Scientist: This site poses a mixed chemical problem. Greasy helix surface lies beside a strand edge carrying acids, with polar loops close by, so a binder must bury carbon without stranding charge. The target is a DUF2442 domain-containing protein from Methylobacterium, possibly one domain of it, and the starting binder is a nanobody. Both chains are numbered sequentially from their first residue.
Target sequence: MDEEDYALATARGQARANEPRAVGARYLSVPDTLVVTLSTGMELHVPVARIEGLAQAAAEDLHEIEVSPAGTGLHFPRLDADVYVPGLLAGITGSARWMARLPAAQAPAA
Starting nanobody: QVQLVESGGGLVQAGGSLRLSCAASGLTLSSYDVGWFRQAPGKEREFVAAIARDGGTYYADSVKGRFTISRDNSKNTQYLQMNSLKPEDTAVYYCAAWSFGPSDSDGFGFYWGQGTQVTVSS

Backbone model:
Amino acid sequence: MDEEDYALATARGQARANEPRAVGARYLSVPDTLVVTLSTGMELHVPVARIEGLAQAAAEDLHEIEVSPAGTGLHFPRLDADVYVPGLLAGITGSARWMARLPAAQAPAA
Amino acid sequence: QVQLVESGGGLVQAGGSLRLSCAASGLTLSSYDVGWFRQAPGKEREFVAAIARDGGTYYADSVKGRFTISRDNSKNTQYLQMNSLKPEDTAVYYCAAWSFGPSDSDGFGFYWGQGTQVTVSS
């Protein structure tokens, strides 16, 4: 079954075997940031304003986060929203329409 | 196995044109948001252009009016026509296909190509 990774046809991308996975996630209301702890020991910090589905959420709804068993998904039960961790690592935080409206990266340090 | 393969990059003089192609295998491009990102040395990767799965097209402000994204579903290939090229357009260009959104019943997915170099000389 997993001898050849031909599960490529699930129509969903799969994280590569060597790519970082989420082992934890939390929301910081100041500075309004999703923090993902990765299997490498590093942390990914993403302003929630850049993430489709989270950008206009109330802070109280962002604190409950479930990490999928494979570490590729984050679920926000109060929003019924999902975030794909390999997308965050690649800088894709929304649909094509959403991405086109985002300001360039490298916001000034807060 | 999913593959996105870019071609059409190269060296061109300022004011010139190039057409990038991205052929997909192992997935159907029309079922995904598809597009192009670019990365110049020492800079972060930036969005260039995209076609949503519903057919809408979107462009970064820096390329509007000069670049045109298109898709040929019969060839499972997307294209980026780049006109009036400037030295600032010099970068590695990556094609991408992705699925994102809280109500996407297909789940999440993300694929990059390997990249193709575009160099615009003055």

Colleague: One caution covers everything that follows: the structures and the binding effects are both computed, and none has been measured. Each edit is made on the working design, which changes only when an edit is predicted to improve it.

Scientist: Start in CDR2 with Y58R. What does the binder's Tyr58 do, and how does arginine fare?

Colleague: Y58R brings a large predicted loss, so Tyr58 stays. The tyrosine lies against the target's Ala96, Arg97 and Ala100 and hydrogen-bonds to Arg97. With arginine, the model finds no binding pose it can trust. A likely reason is that a second positive charge is unwelcome beside Arg97.

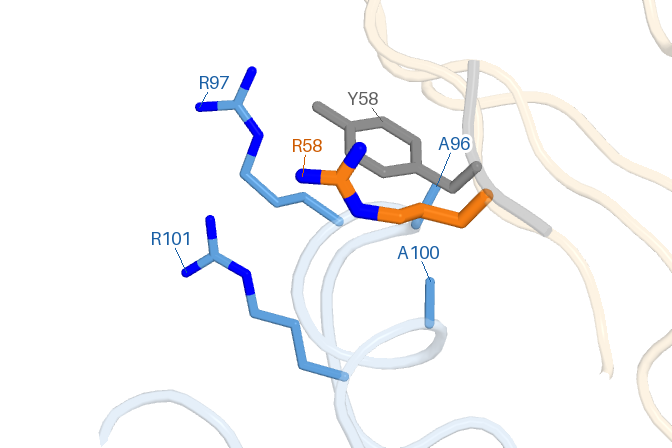
Y58R, with the old side chain in gray, the new one in orange and the target's Ala96, Arg97, Ala100 and Arg101 in blue. Each close-up shows one of several predicted models, with close polar atoms joined by dashes; the text goes by what most predictions agree on, which may be fewer bonds.

Scientist: The next round moves to CDR3, where Phe100 touches the target's Glu52, Thr93 and Gly94. What about F100W?

Colleague: F100W is predicted to bind more tightly and joins the working design. Trp100 keeps all three of those contacts and adds Val83 and Ile92. The larger aromatic surface probably helps by covering more of the greasy part of the site.

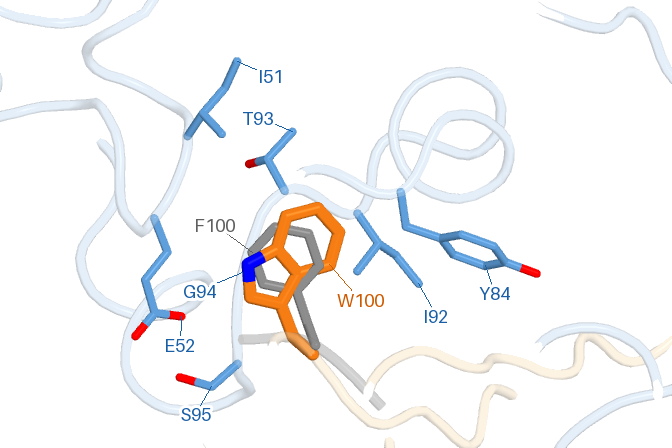
F100W beside the target's Ile51, Glu52, Tyr84, Ile92, Thr93, Gly94 and Ser95.

Scientist: Back in CDR2, Ala50 sits against the target's Ala96. How does A50T do?

Colleague: Predicted binding is weaker with A50T, and Ala50 is kept. Thr50 still touches Ala96, while the binder's Trp100 picks up Tyr84 and gives up Glu52. Those changes are small and don't clearly explain the loss. Threonine's extra bulk and polarity may suit this alanine-lined spot poorly.

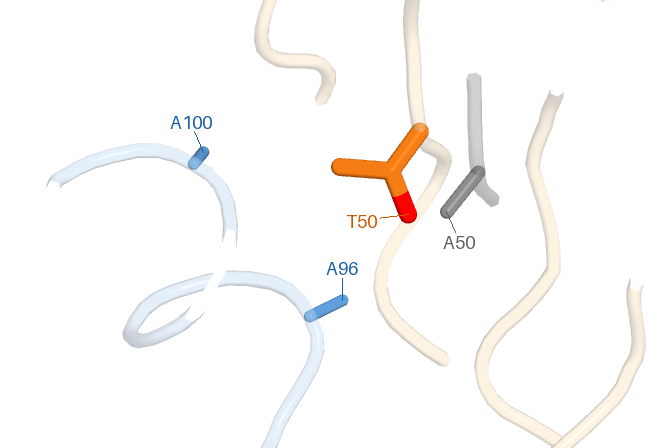
A50T beside the target's Ala96 and Ala100.

Scientist: Now F110W, late in CDR3. Phe110 lies among the target's Arg16, Tyr84, Pro86, Gly87 and Ala90.

Colleague: F110W is disfavored by the calculation, and the working design keeps Phe110. The model no longer settles on a reliable pose, so there are no new contacts to interpret. Tryptophan is also aromatic, so its greater size is the likelier problem.

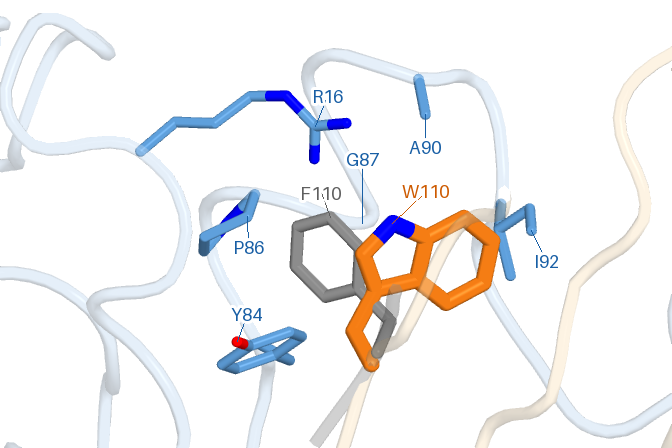
F110W beside the target's Arg16, Tyr84, Pro86, Gly87, Ala90 and Ile92.

Scientist: This round pairs two CDR3 edits, S103R and F110L. Ser103 has no lasting contact with the target, and Phe110 is the residue just discussed.

Colleague: Together, S103R and F110L are predicted to be helpful, and both are carried forward. Arg103 forms a salt bridge with the target's Asp82, a natural match of opposite charges. Leu110 touches its surroundings only lightly, at Tyr84, Pro86, Gly87, Ala90 and Ile92. The new salt bridge is the obvious candidate for the gain, but the pair can't be split to prove it.

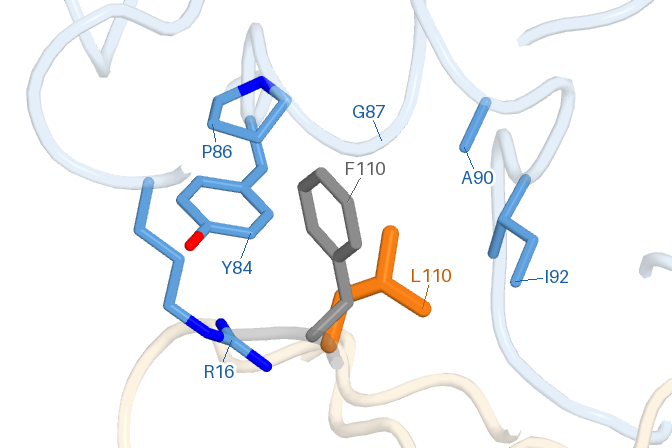
F110L beside the target's Arg16, Tyr84, Pro86, Gly87, Ala90 and Ile92.

Scientist: What about Y59W in CDR2? Tyr59 makes no steady contact with the target.

Colleague: Y59W is predicted to bind more weakly, so Tyr59 remains. Trp59 makes no steady contact either, but the whole pose shifts and the binder's Asp54 loses its salt bridge with the target's Arg97. That lost charge pairing may account for the result, an indirect cost of a residue outside the contact surface.

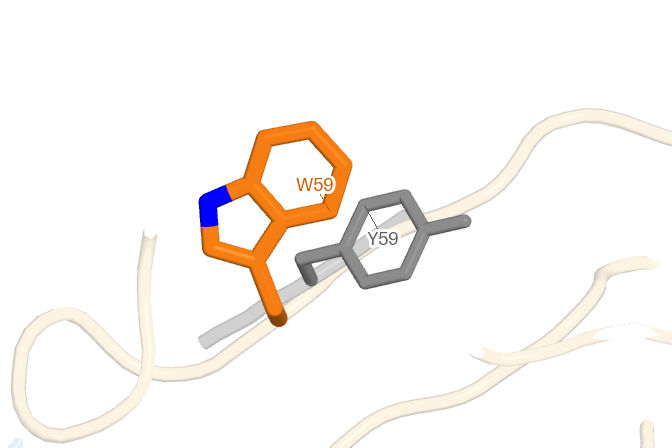
Y59W, with no target residue close enough to be drawn.

Scientist: Next come R103K and F108I together. Arg103 holds Asp82, and Phe108 rests on the target's Asp82, Val83 and Tyr84.

Colleague: The pair R103K and F108I gives a predicted loss, and neither is kept. Lys103 only grazes Asp80 and Asp82, without the salt bridge, and Ile108 loses steady contact altogether as the pose moves. Lysine has the same charge as arginine, so charge alone seems not to secure this spot. How much each edit contributes is unknown.

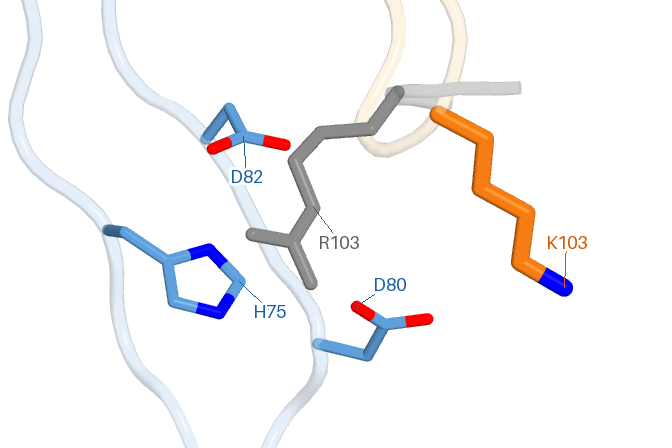
R103K beside the target's His75, Asp80 and Asp82.

Scientist: And Y59W again, this time with F108L?

Colleague: Predicted binding is weaker for Y59W with F108L, and the working design stands. Trp59 brushes Ala100, and Leu108 keeps only a slight touch on Tyr84. Arg103 gains a backbone hydrogen bond to Asp82 and Leu110 moves onto Tyr84, yet the Asp54 to Arg97 salt bridge is lost again. Since Y59W alone was also unfavorable, this round says little about F108L itself.

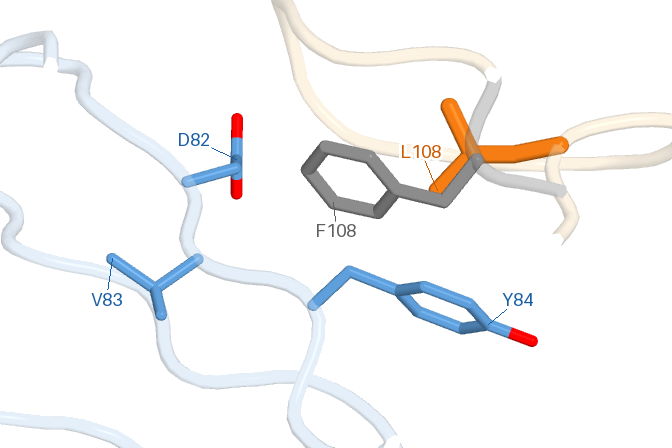
F108L beside the target's Asp82, Val83 and Tyr84.

Scientist: Y111W is next, near the end of CDR3, where Tyr111 has no steady partner.

Colleague: Y111W is predicted to be harmless: binding comes out about the same, and Tyr111 is retained. Trp111 lightly touches the target's Thr10 and Ala11, and Arg103 gains a backbone hydrogen bond to Asp82. Swapping one large aromatic for another seems to matter little here.

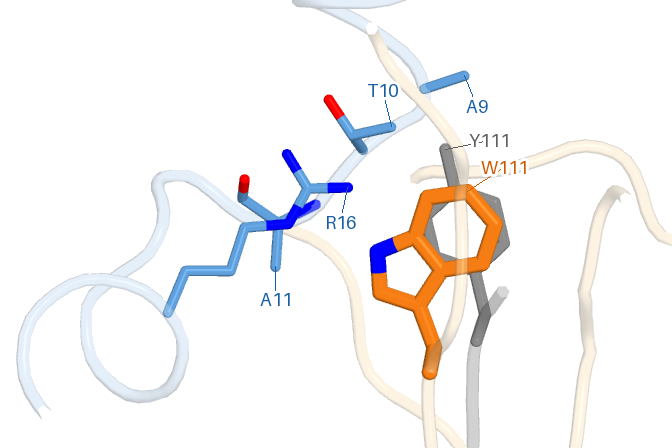
Y111W beside the target's Ala9, Thr10, Ala11 and Arg16.

Scientist: Consider W98Y in CDR3. Trp98 contacts the target's Ile92, Ser95 and Ala96, and its side chain hydrogen-bonds to the backbone of Gly94.

Colleague: W98Y causes a large predicted loss, so Trp98 stays. The model can't place the edited binder with any confidence. Tyrosine is aromatic and can hydrogen-bond too, but it is smaller, and it probably can't replace tryptophan's combination of broad surface and polar contact.

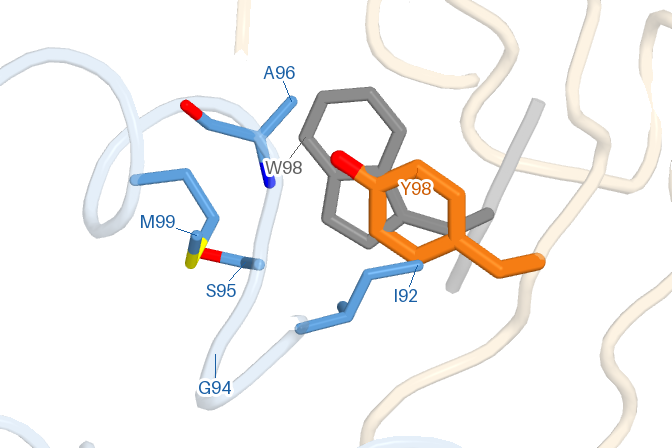
W98Y beside the target's Ile92, Gly94, Ser95, Ala96 and Met99.

Scientist: Another pair: W100A with F108Y. Trp100 now touches Glu52, Val83, Tyr84, Thr93 and Gly94.

Colleague: W100A with F108Y is disfavored by the calculation, and both originals remain. Ala100 reaches only Gly94, Tyr108 just grazes Tyr84, and the pose shifts, with Trp98 leaving Ser95. Stripping away Trp100's aromatic surface is a plausible cause, though F108Y may share the blame.

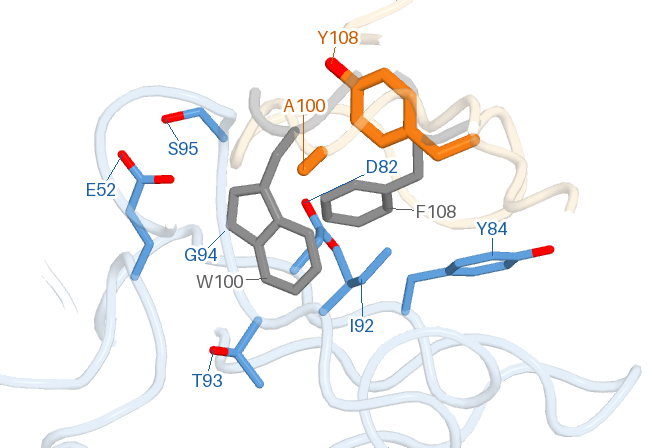
W100A and F108Y beside the target's Glu52, Asp82, Tyr84, Ile92, Thr93, Gly94 and Ser95.

Scientist: S99P and F108L come together in this round. Ser99 has no steady contact, while Phe108 still covers Asp82, Val83 and Tyr84.

Colleague: The combination of S99P and F108L is predicted to bind more tightly, and both enter the working design. Pro99 rests on Tyr84, and residue 108 now hydrogen-bonds to Tyr84 through its backbone. The pose shifts: Trp100 reaches Ser95, and Ser105 makes hydrogen bonds to Thr72. In exchange, Asp54 and Tyr58 lose their polar links to Arg97, and Trp98 leaves Ser95. The new contacts may outweigh the old, but neither edit can claim the gain alone.

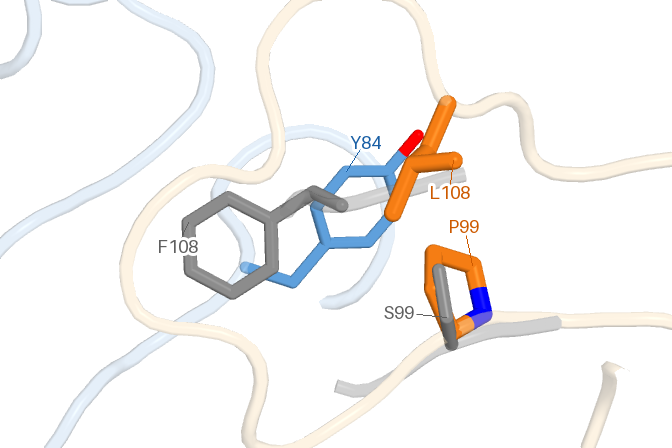
S99P and F108L beside the target's Tyr84, with the old binder laid onto the new pose.

Scientist: Trp100 now touches Glu52, Val83, Tyr84, Thr93, Gly94 and Ser95. What does W100N do?

Colleague: W100N is predicted to bind far more weakly, and the tryptophan is kept. Asn100 holds on to Ser95 alone. The pose moves, Ser105 loses its hydrogen bonds to Thr72, and the binder's Asp106 loses one to Ser68. Trp112 gains Ala90, which evidently doesn't compensate. A small polar side chain probably can't cover what the large aromatic did.

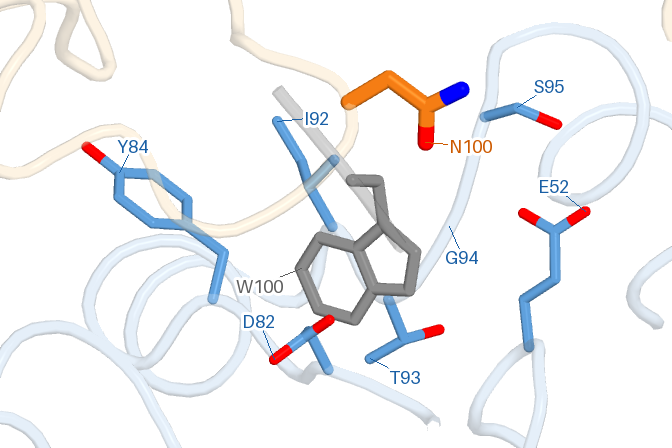
W100N beside the target's Glu52, Asp82, Tyr84, Ile92, Thr93, Gly94 and Ser95.

Scientist: Turn to CDR1 and D33E. Asp33 touches Ser95 and Ala96, and its side chain hydrogen-bonds to the backbone of Ala96.

Colleague: D33E is favored by the calculation and is carried forward. Glu33 keeps the hydrogen bond and its contact with Ser95, while Trp98 gives up Ala96. Glutamate preserves the negative charge on a longer side chain, but the listed contacts show no clear source for the gain.

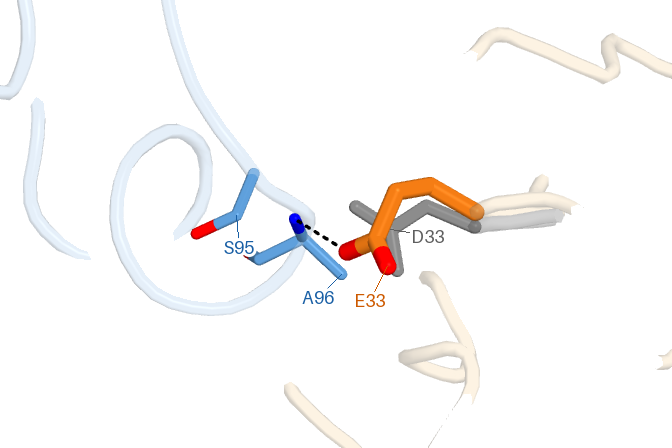
D33E beside the target's Ser95 and Ala96.

Scientist: What of E33N with R103Y? In the current pose, Arg103 forms a salt bridge with Asp80, hydrogen-bonds to His75 and also touches Asp82.

Colleague: E33N with R103Y brings a large predicted loss, so Glu33 and Arg103 both stay. Asn33 has no steady contact, and Tyr103 turns to Tyr84 instead. The pose shifts and Ser105 loses its contacts with Thr72 and Tyr84. Removing two charges, one of them paired with an acid, is a reasonable explanation, though the two effects can't be separated.

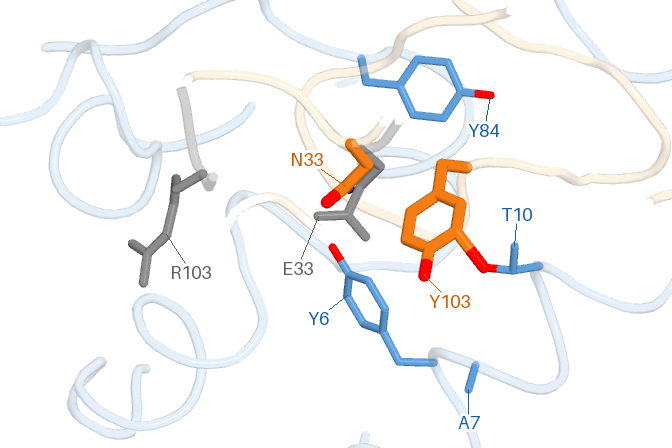
E33N and R103Y beside the target's Tyr6, Ala7, Thr10 and Tyr84, with the old binder laid onto the new pose.

Scientist: Now S105V and D106T in CDR3. Ser105 hydrogen-bonds to Thr72 and touches Tyr84; Asp106 hydrogen-bonds to Ser68, Thr72 and the backbone of Ala70.

Colleague: With S105V and D106T, predicted binding is weaker, and neither is adopted. Val105 only skims Tyr84, and Thr106 only skims Thr72. The hydrogen bonds from both positions vanish, which fits the loss of polar groups facing a polar loop, but the pair leaves their shares unresolved.

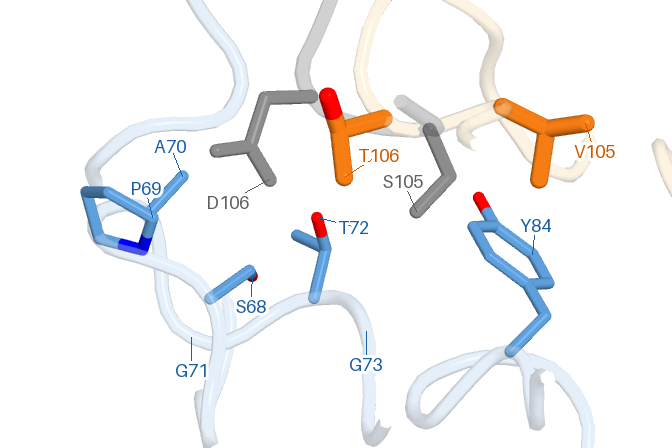
S105V and D106T beside the target's Ser68, Pro69, Ala70, Gly71, Thr72, Gly73 and Tyr84.

Scientist: Tyr111 returns, this time as Y111L. It just grazes Arg16 in the working design.

Colleague: Y111L is predicted to be harmful, and by a wide margin, so Tyr111 stays. Leu111 grazes Arg16 in the same way, so its own contact explains nothing. Elsewhere, Trp100 loses Val83 and Tyr84 and Arg103 loses its contact with His75, while Trp98, Leu110 and Trp112 gain some greasy contacts. Tryptophan was tolerated here earlier, so an aromatic may be what this position needs.

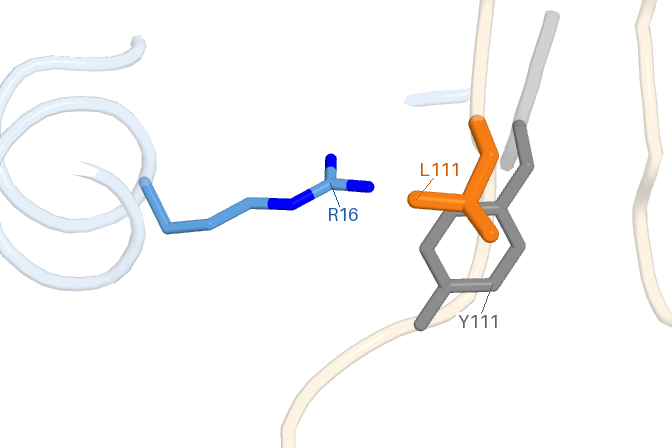
Y111L beside the target's Arg16.

Scientist: How do P99G and S105L do together? Pro99 rests on Tyr84, and Ser105 still binds Thr72.

Colleague: P99G and S105L together are strongly disfavored by the calculation, and both are dropped. Neither Gly99 nor Leu105 keeps a steady contact. Trp100 also leaves Tyr84, and Asp106 loses its backbone hydrogen bond to Thr72. Glu33 and Trp98 both gain Ala96, without rescuing the prediction. Leucine can't replace serine's side-chain hydrogen bonding, which may be part of the cost, but P99G is not separable from it.

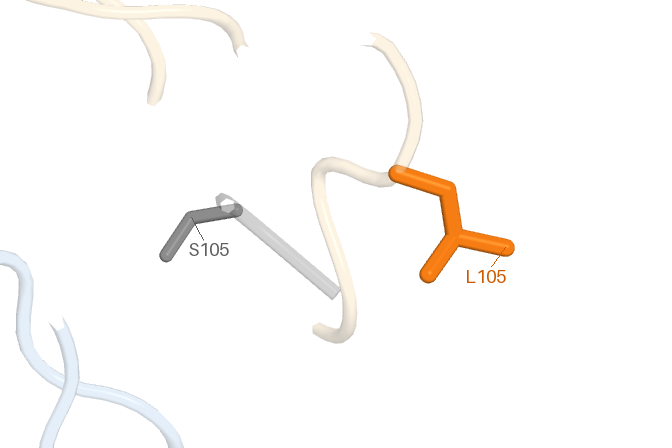
S105L, with the old binder laid onto the new pose and no target residue close enough to be drawn.

Scientist: And D106G, on its own?

Colleague: D106G gives a large predicted loss, and Asp106 is retained. Gly106 barely meets Thr72, the bonds to Ser68 and Ala70 are gone, and Ser105 loses its hydrogen bonds to Thr72 as well. Glycine has no side chain to offer this polar loop, and here a single edit isolates the effect.

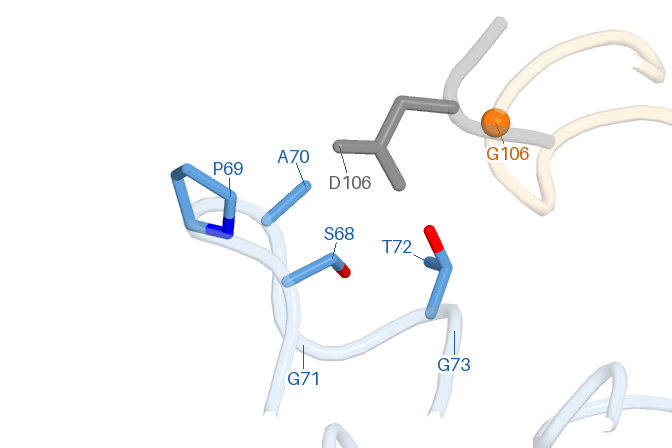
D106G beside the target's Ser68, Pro69, Ala70, Gly71, Thr72 and Gly73.

Scientist: Which design comes out best overall, and how does it compare with the start?

Colleague: The best is the working design after D33E, which also carries F100W, S103R, F110L, S99P and F108L. It is predicted to bind far more tightly than the starting nanobody.
Final nanobody: QVQLVESGGGLVQAGGSLRLSCAASGLTLSSYEVGWFRQAPGKEREFVAAIARDGGTYYADSVKGRFTISRDNSKNTQYLQMNSLKPEDTAVYYCAAWPWGPRDSDGLGLYWGQGTQVTVSS

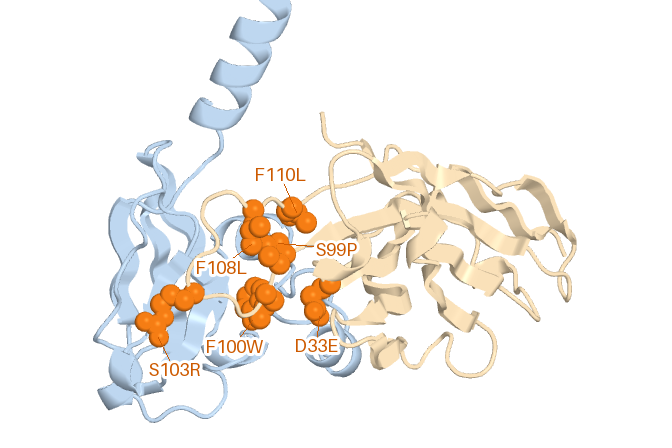
The whole final complex, with the target in pale blue, the binder in pale orange and the side chains that differ from the start as orange spheres.

Scientist: So what does this target want from a binder?

Colleague: The predictions favor broad aromatics at the center. Trp98 and Trp100 cover the surface around Ile92 to Ser95, and smaller replacements at either position do worse. Tyr58 suits the patch around Ala96, Arg97 and Ala100, where an added positive charge is best avoided. Ala50 should stay small.

Around that core, charge and polarity need matching. Arginine at 103 suits the acids Asp80 and Asp82; lysine and tyrosine look poorer, though each was tried only alongside another edit. Asp106 is the clearest polar anchor, for the loop from Ser68 to Thr72. Ser105 appears to support it, but was changed only in pairs. At 33, glutamate is favored over aspartate, and asparagine fared badly in a pair.

Some positions matter without much contact. Tyr59 is better left alone, and 111 tolerates tryptophan but not leucine. At 110, tryptophan is disfavored, while leucine works alongside Arg103. Pro99 and Leu108 succeed together, but their separate worth is open: leucine at 108 also appeared in a losing pair. Above all, the predictions warn against trading the large aromatics or the loop-binding aspartate for small side chains.